Client: My target is a DUF5071 domain-containing protein, with this sequence: MSQPEWFDWAQSERKVSDYLQEQDPLLFTAICQLLFDCNPMVIPLMTEPQGYAPEVGSILRILPQCQSEDDVREVLHNVFIQWFSAEFAGSPGQYGEAANKLWALWVSQQSE

My starting design is a 64-residue minibinder: MSKKEIFQKINELGQMNIELFLDFVKDVLKESEDEKFKMAIRKVLGRFLVNIPGVSKEHLKEFQ

A model of the two together, with the target as the first chain:
Amino acid sequence: MSQPEWFDWAQSERKVSDYLQEQDPLLFTAICQLLFDCNPMVIPLMTEPQGYAPEVGSILRILPQCQSEDDVREVLHNVFIQWFSAEFAGSPGQYGEAANKLWALWVSQQSE
Amino acid sequence: MSKKEIFQKINELGQMNIELFLDFVKDVLKESEDEKFKMAIRKVLGRFLVNIPGVSKEHLKEFQ
């Protein structure tokens, strides 16, 4: 018995997110908190930071490939499109604050 | 009801009561003729369902 493809993707992505949370819980939690504080979709979706766990897992898979704050902004926007669709994710500009803070966090993790 | 209001309602119900949430999503999918919007609603449904244990695979067929 097969599931809809839109749910198969979501389940698979969530399992990867759970794995990444286990690998680096402090970084994972910091990014959850960052997204919760920034609220990039401008609509309250979560009652707590950990509600962003699916998105943070998707972000962490791609974040090592980023070479600039703009790369991070595109990653954030694309991840939210993947989870919420373009219809609800909004414009790339909505992700600017989150990208600025995430890039700063990521760069700090790469020093030493 | 606007698309933004529908999204806000889905978020509220998804945090409160799974049966009311599923019923509301079914109504939105039945009443809308905008296939792009309907696919967006299915993605949002999937997004909330991954946080809920024990979702029946038979229930998911109703939203295809």

How does it sit?

Consultant: Every structure and binding effect here is computed, not measured. The binder's first helix lies against a hydrophobic patch that includes target Ile43, Leu45, Phe84 and Phe88. Its third helix runs from that patch past target Glu55 to Arg14, and its fourth meets the target's N-terminal region around Pro4, Trp6 and Phe7.

Client: In helix 3, binder Arg47 forms a salt bridge with target Glu55, hydrogen-bonds to the Gly51 backbone and rests against Pro54, Trp83 and Phe84. Binder Leu49 touches target Phe7. Should R47E/L49V be considered a downgrade?

Consultant: Yes, a predicted downgrade. The candidate cannot be placed reliably, so its contacts are unknown. Glutamate might repel target Glu55, but either swap could contribute.

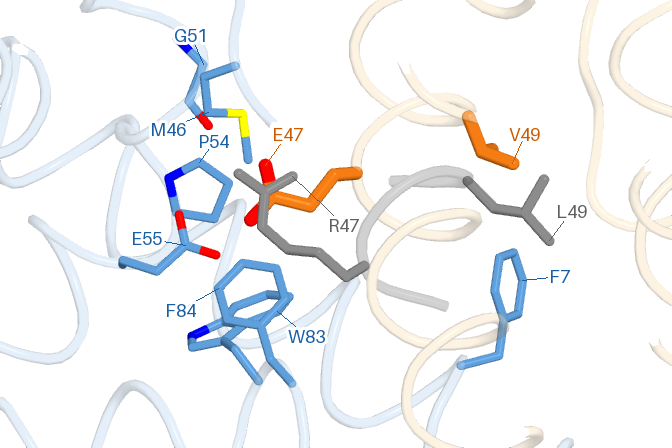
R47E/L49V near target Phe7, Glu55 and Trp83, with old side chains gray, new ones orange and target residues blue. Only one of the repeated predictions is pictured each time, with dashes for its possible hydrogen bonds; the text goes by what most predictions agree on, which may be fewer bonds.

Client: Binder Lys61, in helix 4, touches target Met1. Would you classify K61V as affinity-enhancing, affinity-reducing or neutral?

Consultant: Neutral, as modelled. Valine makes no lasting contact, suggesting that touching the target's tip is worth little.

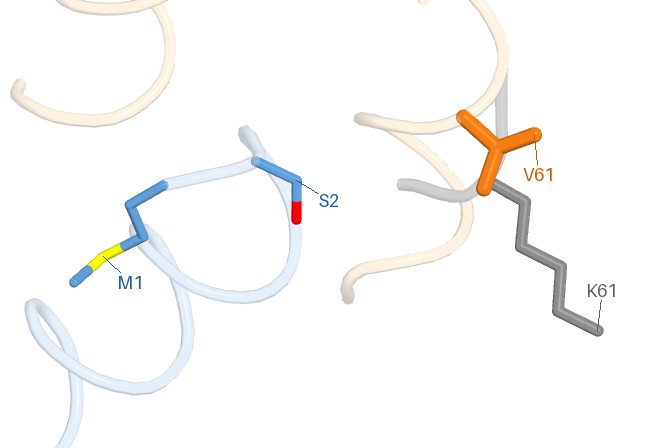
K61V beside target Met1 and Ser2.

Client: Back at binder Arg47, the partner of target Glu55, does R47P bind more tightly than the starting design?

Consultant: No, predicted binding is weaker, and no dependable placement emerges. Proline cannot form the salt bridge and may also distort the helix.

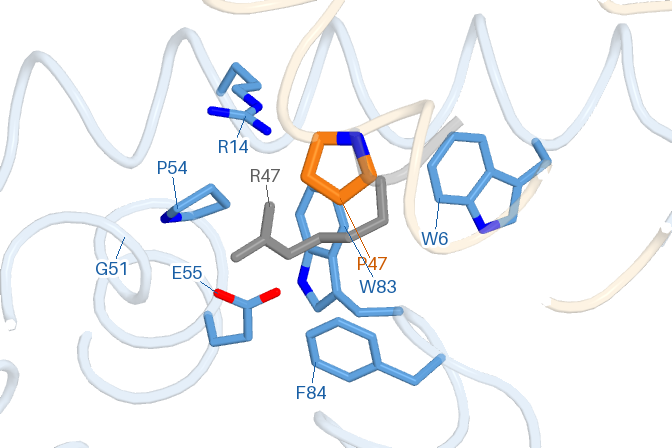
R47P with target Gly51, Glu55 and Trp83.

Client: Binder Gln8, in helix 1, grazes target Ile43, while binder Asn51, in helix 3, hydrogen-bonds to target Arg14. How would binding shift with Q8I/N51D?

Consultant: It is predicted to strengthen, making this the current lead. Ile8 settles against Ile43, Asp51 forms a salt bridge with Arg14, and binder Gln15 reaches target Met46 and Thr47. Hydrophobic packing and charge pairing could both help, though their shares are unknown.

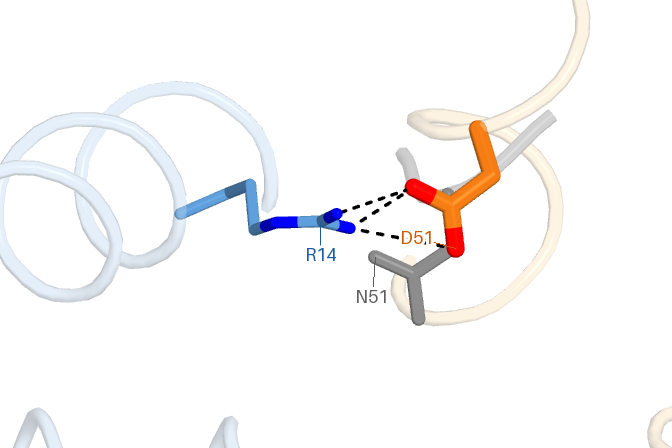
N51D beside target Arg14, with the old binder laid onto the new pose.

Client: Binder Phe7, in helix 1, lies against target Leu45, Phe84 and Phe88. Is F7L going to bind worse?

Consultant: No, about equally in the prediction, so phenylalanine stays. Leucine reaches the same residues, suggesting that an aromatic ring is optional here.

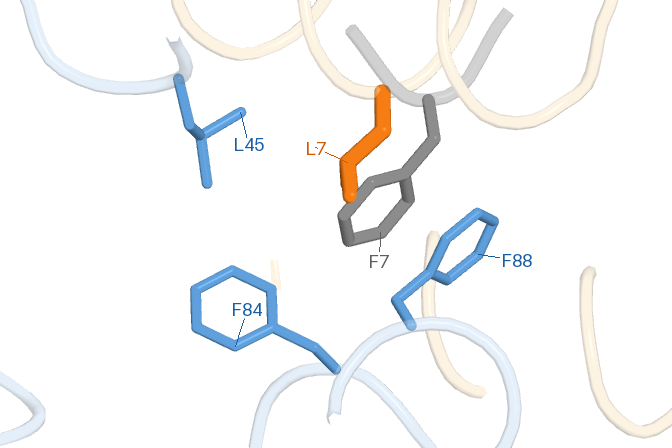
F7L among target Leu45, Phe84 and Phe88.

Client: Binder Asp51 pairs with target Arg14, and binder Leu60, in helix 4, touches target Gln3, Pro4 and Phe7. Would D51Y/L60Y hurt?

Consultant: No real effect is expected, and neither swap is kept. Tyr51 trades the salt bridge for packing against target Arg14 and Pro54. Tyr60 adds contact with target Trp6 and a hydrogen bond to Gln3. Gains and losses may cancel.

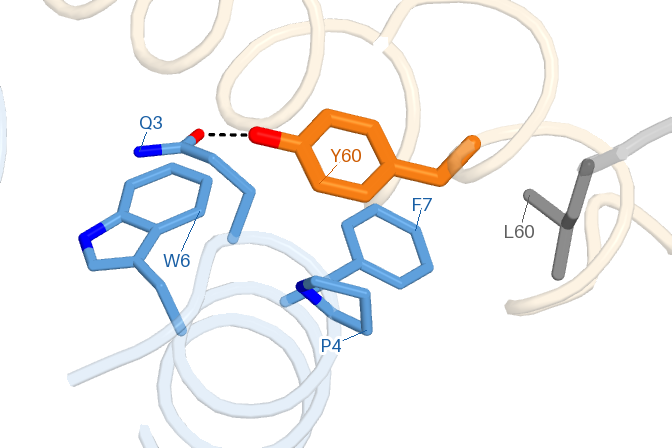
L60Y with target Gln3, Pro4, Trp6 and Phe7.

Client: Binder Asn11, in helix 1, touches target Leu45. Is N11E a downgrade from the current lead?

Consultant: No, essentially a lateral move by computation, so the lead stands. Glutamate still touches Leu45, but its charge probably offers that hydrophobic surface nothing extra.

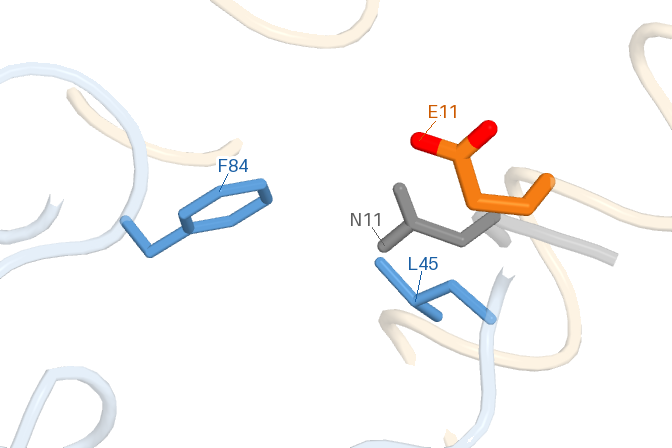
N11E near target Leu45 and Phe84.

Client: For that same asparagine beside target Leu45, how would you classify N11M?

Consultant: Affinity-enhancing, as predicted, and it joins the current lead. Methionine keeps Leu45 and adds target Met46 and Phe84. Its flexible, nonpolar chain probably fills this patch better than asparagine or glutamate.

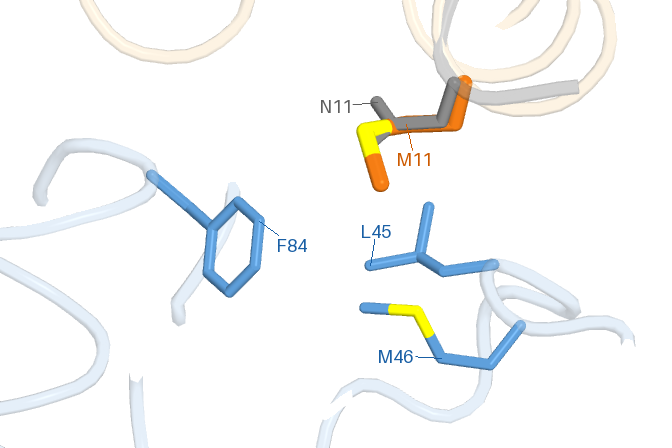
N11M with target Leu45, Met46 and Phe84.

Client: Binder Arg47 still holds target Glu55 and the Gly51 backbone. Does R47H bind more tightly than the current lead?

Consultant: No, modelled binding is weaker. Histidine retains packing against target Pro54, Trp83 and Phe84 and hydrogen-bonds to Glu55, but the salt bridge and the Gly51 bond disappear. Being shorter and mostly uncharged, it probably replaces arginine only in part.

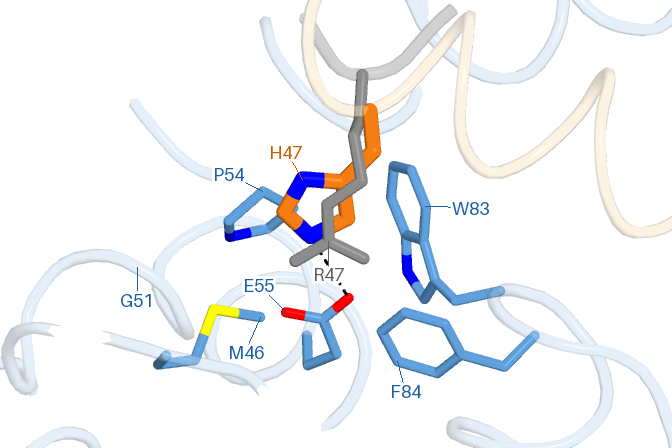
R47H among target Gly51, Pro54, Glu55, Trp83 and Phe84.

Client: Binder Val50, in helix 3, nestles among target Phe7, Ala10, Gln11 and Arg14. How would binding shift if it changed along with that arginine, in R47H/V50A?

Consultant: It is expected to weaken. His47 again lacks the salt bridge, and Ala50 reaches only Ala10 and Gln11. Since R47H alone is unfavorable, the cost of V50A is unclear.

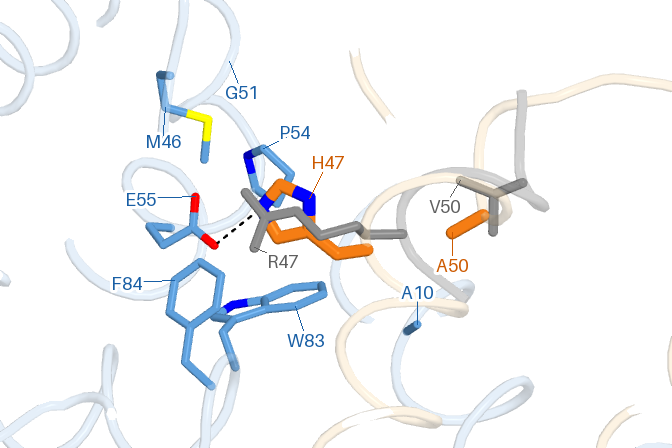
R47H/V50A with target Ala10, Glu55 and Trp83.

Client: Binder Gln64, at the tail, touches target Pro4. If it changes together with that valine, is V50A/Q64N going to bind worse?

Consultant: Yes, worse, according to the prediction. Ala50 keeps target Gln11 and Arg14 but loses Phe7 and Ala10, while Asn64 only brushes target Pro4 and Trp6. Shorter side chains probably loosen the packing, though neither swap is isolated.

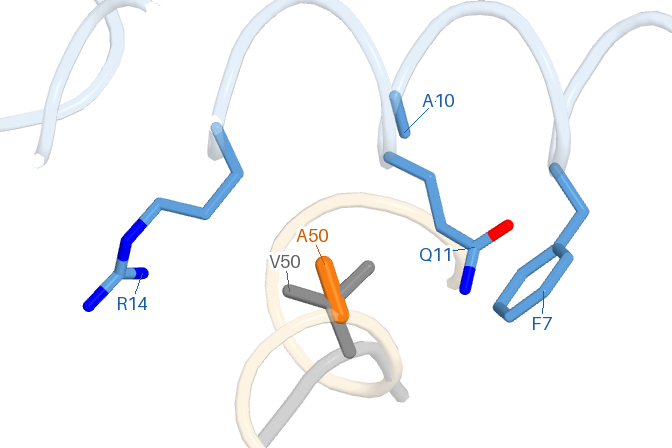
V50A among target Phe7, Ala10, Gln11 and Arg14.

Client: Binder Val55 sits in a loop without consistent target contact. Would V55I hurt how the binder sticks?

Consultant: No, the predicted effect is negligible, and the lead is unchanged. Isoleucine just skims target Phe7, probably too lightly to matter.

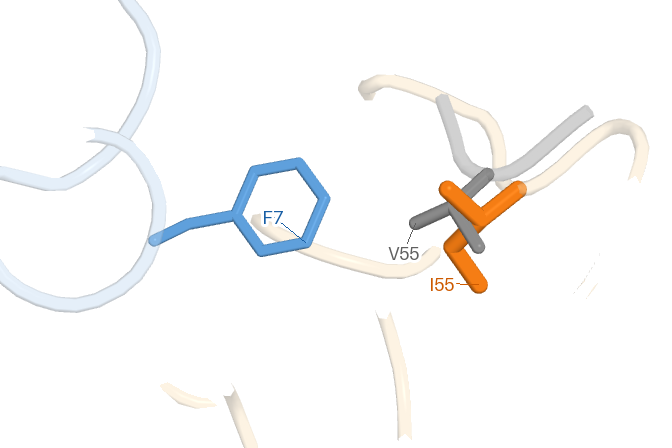
V55I near target Phe7.

Client: Binder Lys4, in helix 1, leans on target Ile43, and binder Arg47 pairs with target Glu55. Should K4E/R47H count as a downgrade?

Consultant: Yes, a computed downgrade. Glu4 makes only glancing contact with target Ile43 and Phe88. His47 loses the salt bridge and backbone bond as before, which could explain the result without K4E.

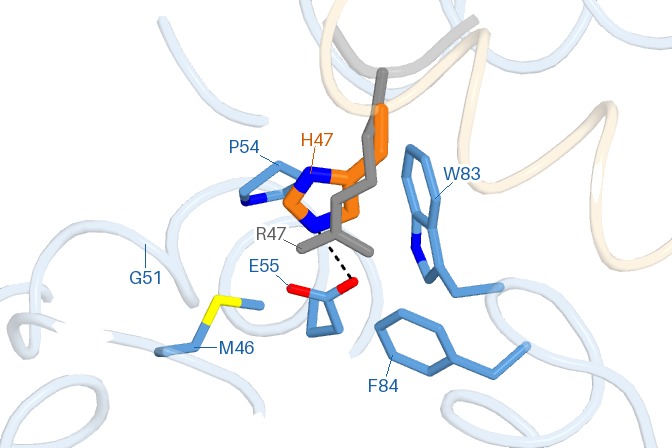
R47H beside target Gly51, Glu55 and Phe84.

Client: Take binder Lys4, on target Ile43, together with the unengaged binder Val55. How would you classify K4E/V55I?

Consultant: Affinity-enhancing in the prediction, so both swaps enter the current lead. Glu4 rests on Ile43, and Ile55 has no persistent contact. Binder Phe7 gains target Met41, while binder Ala40 and Ile41 gain target Phe88. Since V55I alone is neutral, K4E or the combination may be responsible, but the swapped residues' contacts don't explain why.

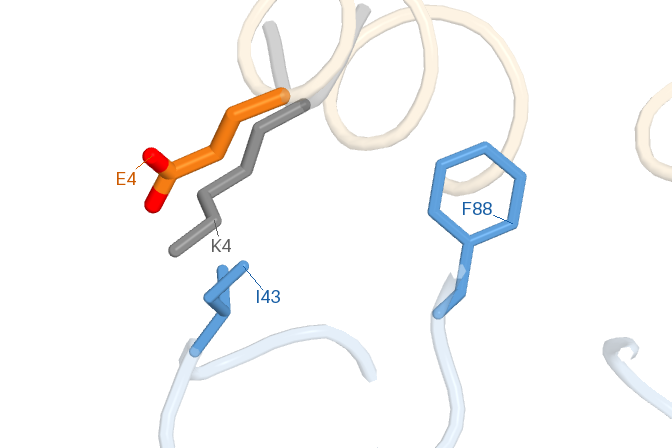
K4E with target Ile43 and Phe88.

Client: Binder Phe21, in helix 2, has no regular contact with the target. Does F21L bind more tightly?

Consultant: Yes, it is predicted to, and it becomes the current lead. Leu21 also stays off the interface. Elsewhere, binder Arg42 gains a backbone hydrogen bond to target Gln3 and binder Lys43 meets target Trp6 and Trp83, while some other packing is lost. The helices may settle differently, but no direct contact explains the gain.

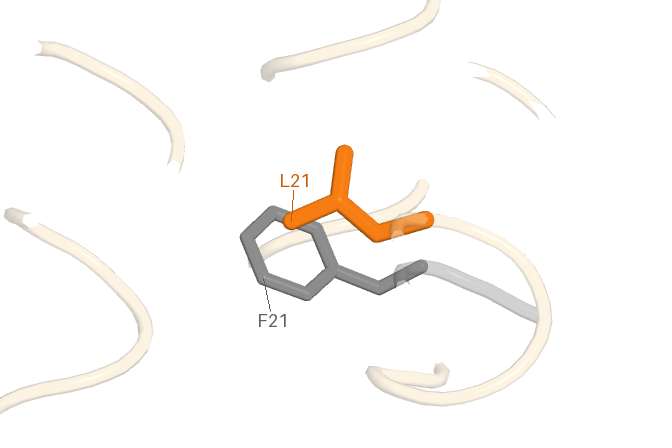
F21L, with no target residue close enough to draw.

Client: Binder Gln64 now hydrogen-bonds to target Gln3, and binder Arg47 retains its partners around target Glu55. How would binding shift with R47H/Q64N?

Consultant: It is predicted to weaken greatly, and the binder moves on the target. His47 loses target Gly51, Glu55 and Phe84, gaining a backbone hydrogen bond with Arg14. Asn64 touches target Pro4 and hydrogen-bonds to Trp6. Losing the arginine probably helps dislodge the pose, though Q64N may contribute.

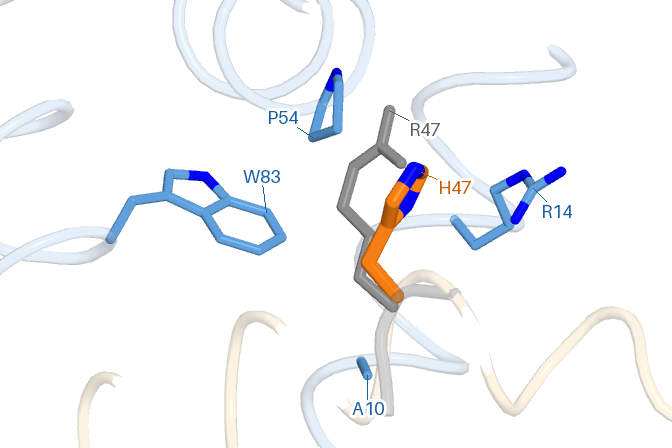
R47H with target Ala10, Arg14, Pro54 and Trp83, the old binder laid onto the new pose.

Client: Which candidate is best overall?

Consultant: The one carrying K4E/Q8I/N11M/F21L/N51D/V55I, which has a confidently modelled interface and is predicted to bind far better than the start: MSKEEIFIKIMELGQMNIELLLDFVKDVLKESEDEKFKMAIRKVLGRFLVDIPGISKEHLKEFQ

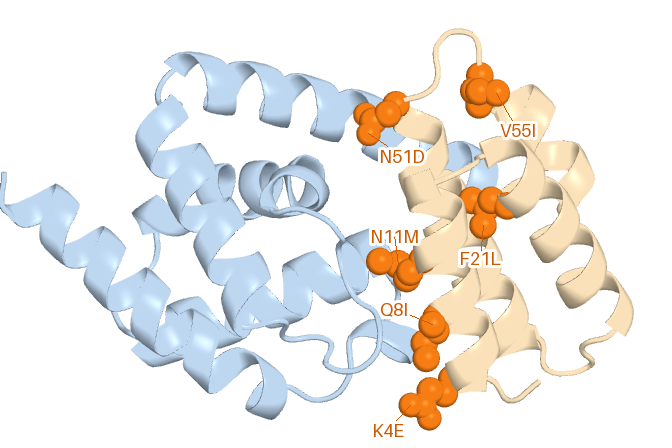
The whole final complex, with the target pale blue, the binder pale orange and side chains that differ from the start as orange spheres.

Client: What does this target want from a binder?

Consultant: The predictions most clearly favor arginine at binder position 47, where it pairs with target Glu55, reaches the Gly51 backbone and lies against Trp83 and Phe84. Nearby, they favor keeping binder Val50 against target Phe7 and Ala10. Binder Asp51 complements target Arg14, though its benefit appears only alongside Ile8.

Along helix 1, they favor nonpolar side chains facing the hydrophobic patch: methionine at 11, isoleucine at 8, and phenylalanine or leucine at 7. In the final model, binder Ile41 and Val44 cover target Phe88, binder Gln15 hydrogen-bonds to target Thr47, binder Lys57 pairs with target Asp8, and binder Leu60 rests on target Phe7. Binder Glu4, Leu21 and Ile55 are worth keeping, although their roles are uncertain.

The predictions argue against replacing Arg47, even with a histidine that preserves its packing, and against shortening positions 50 and 64 together.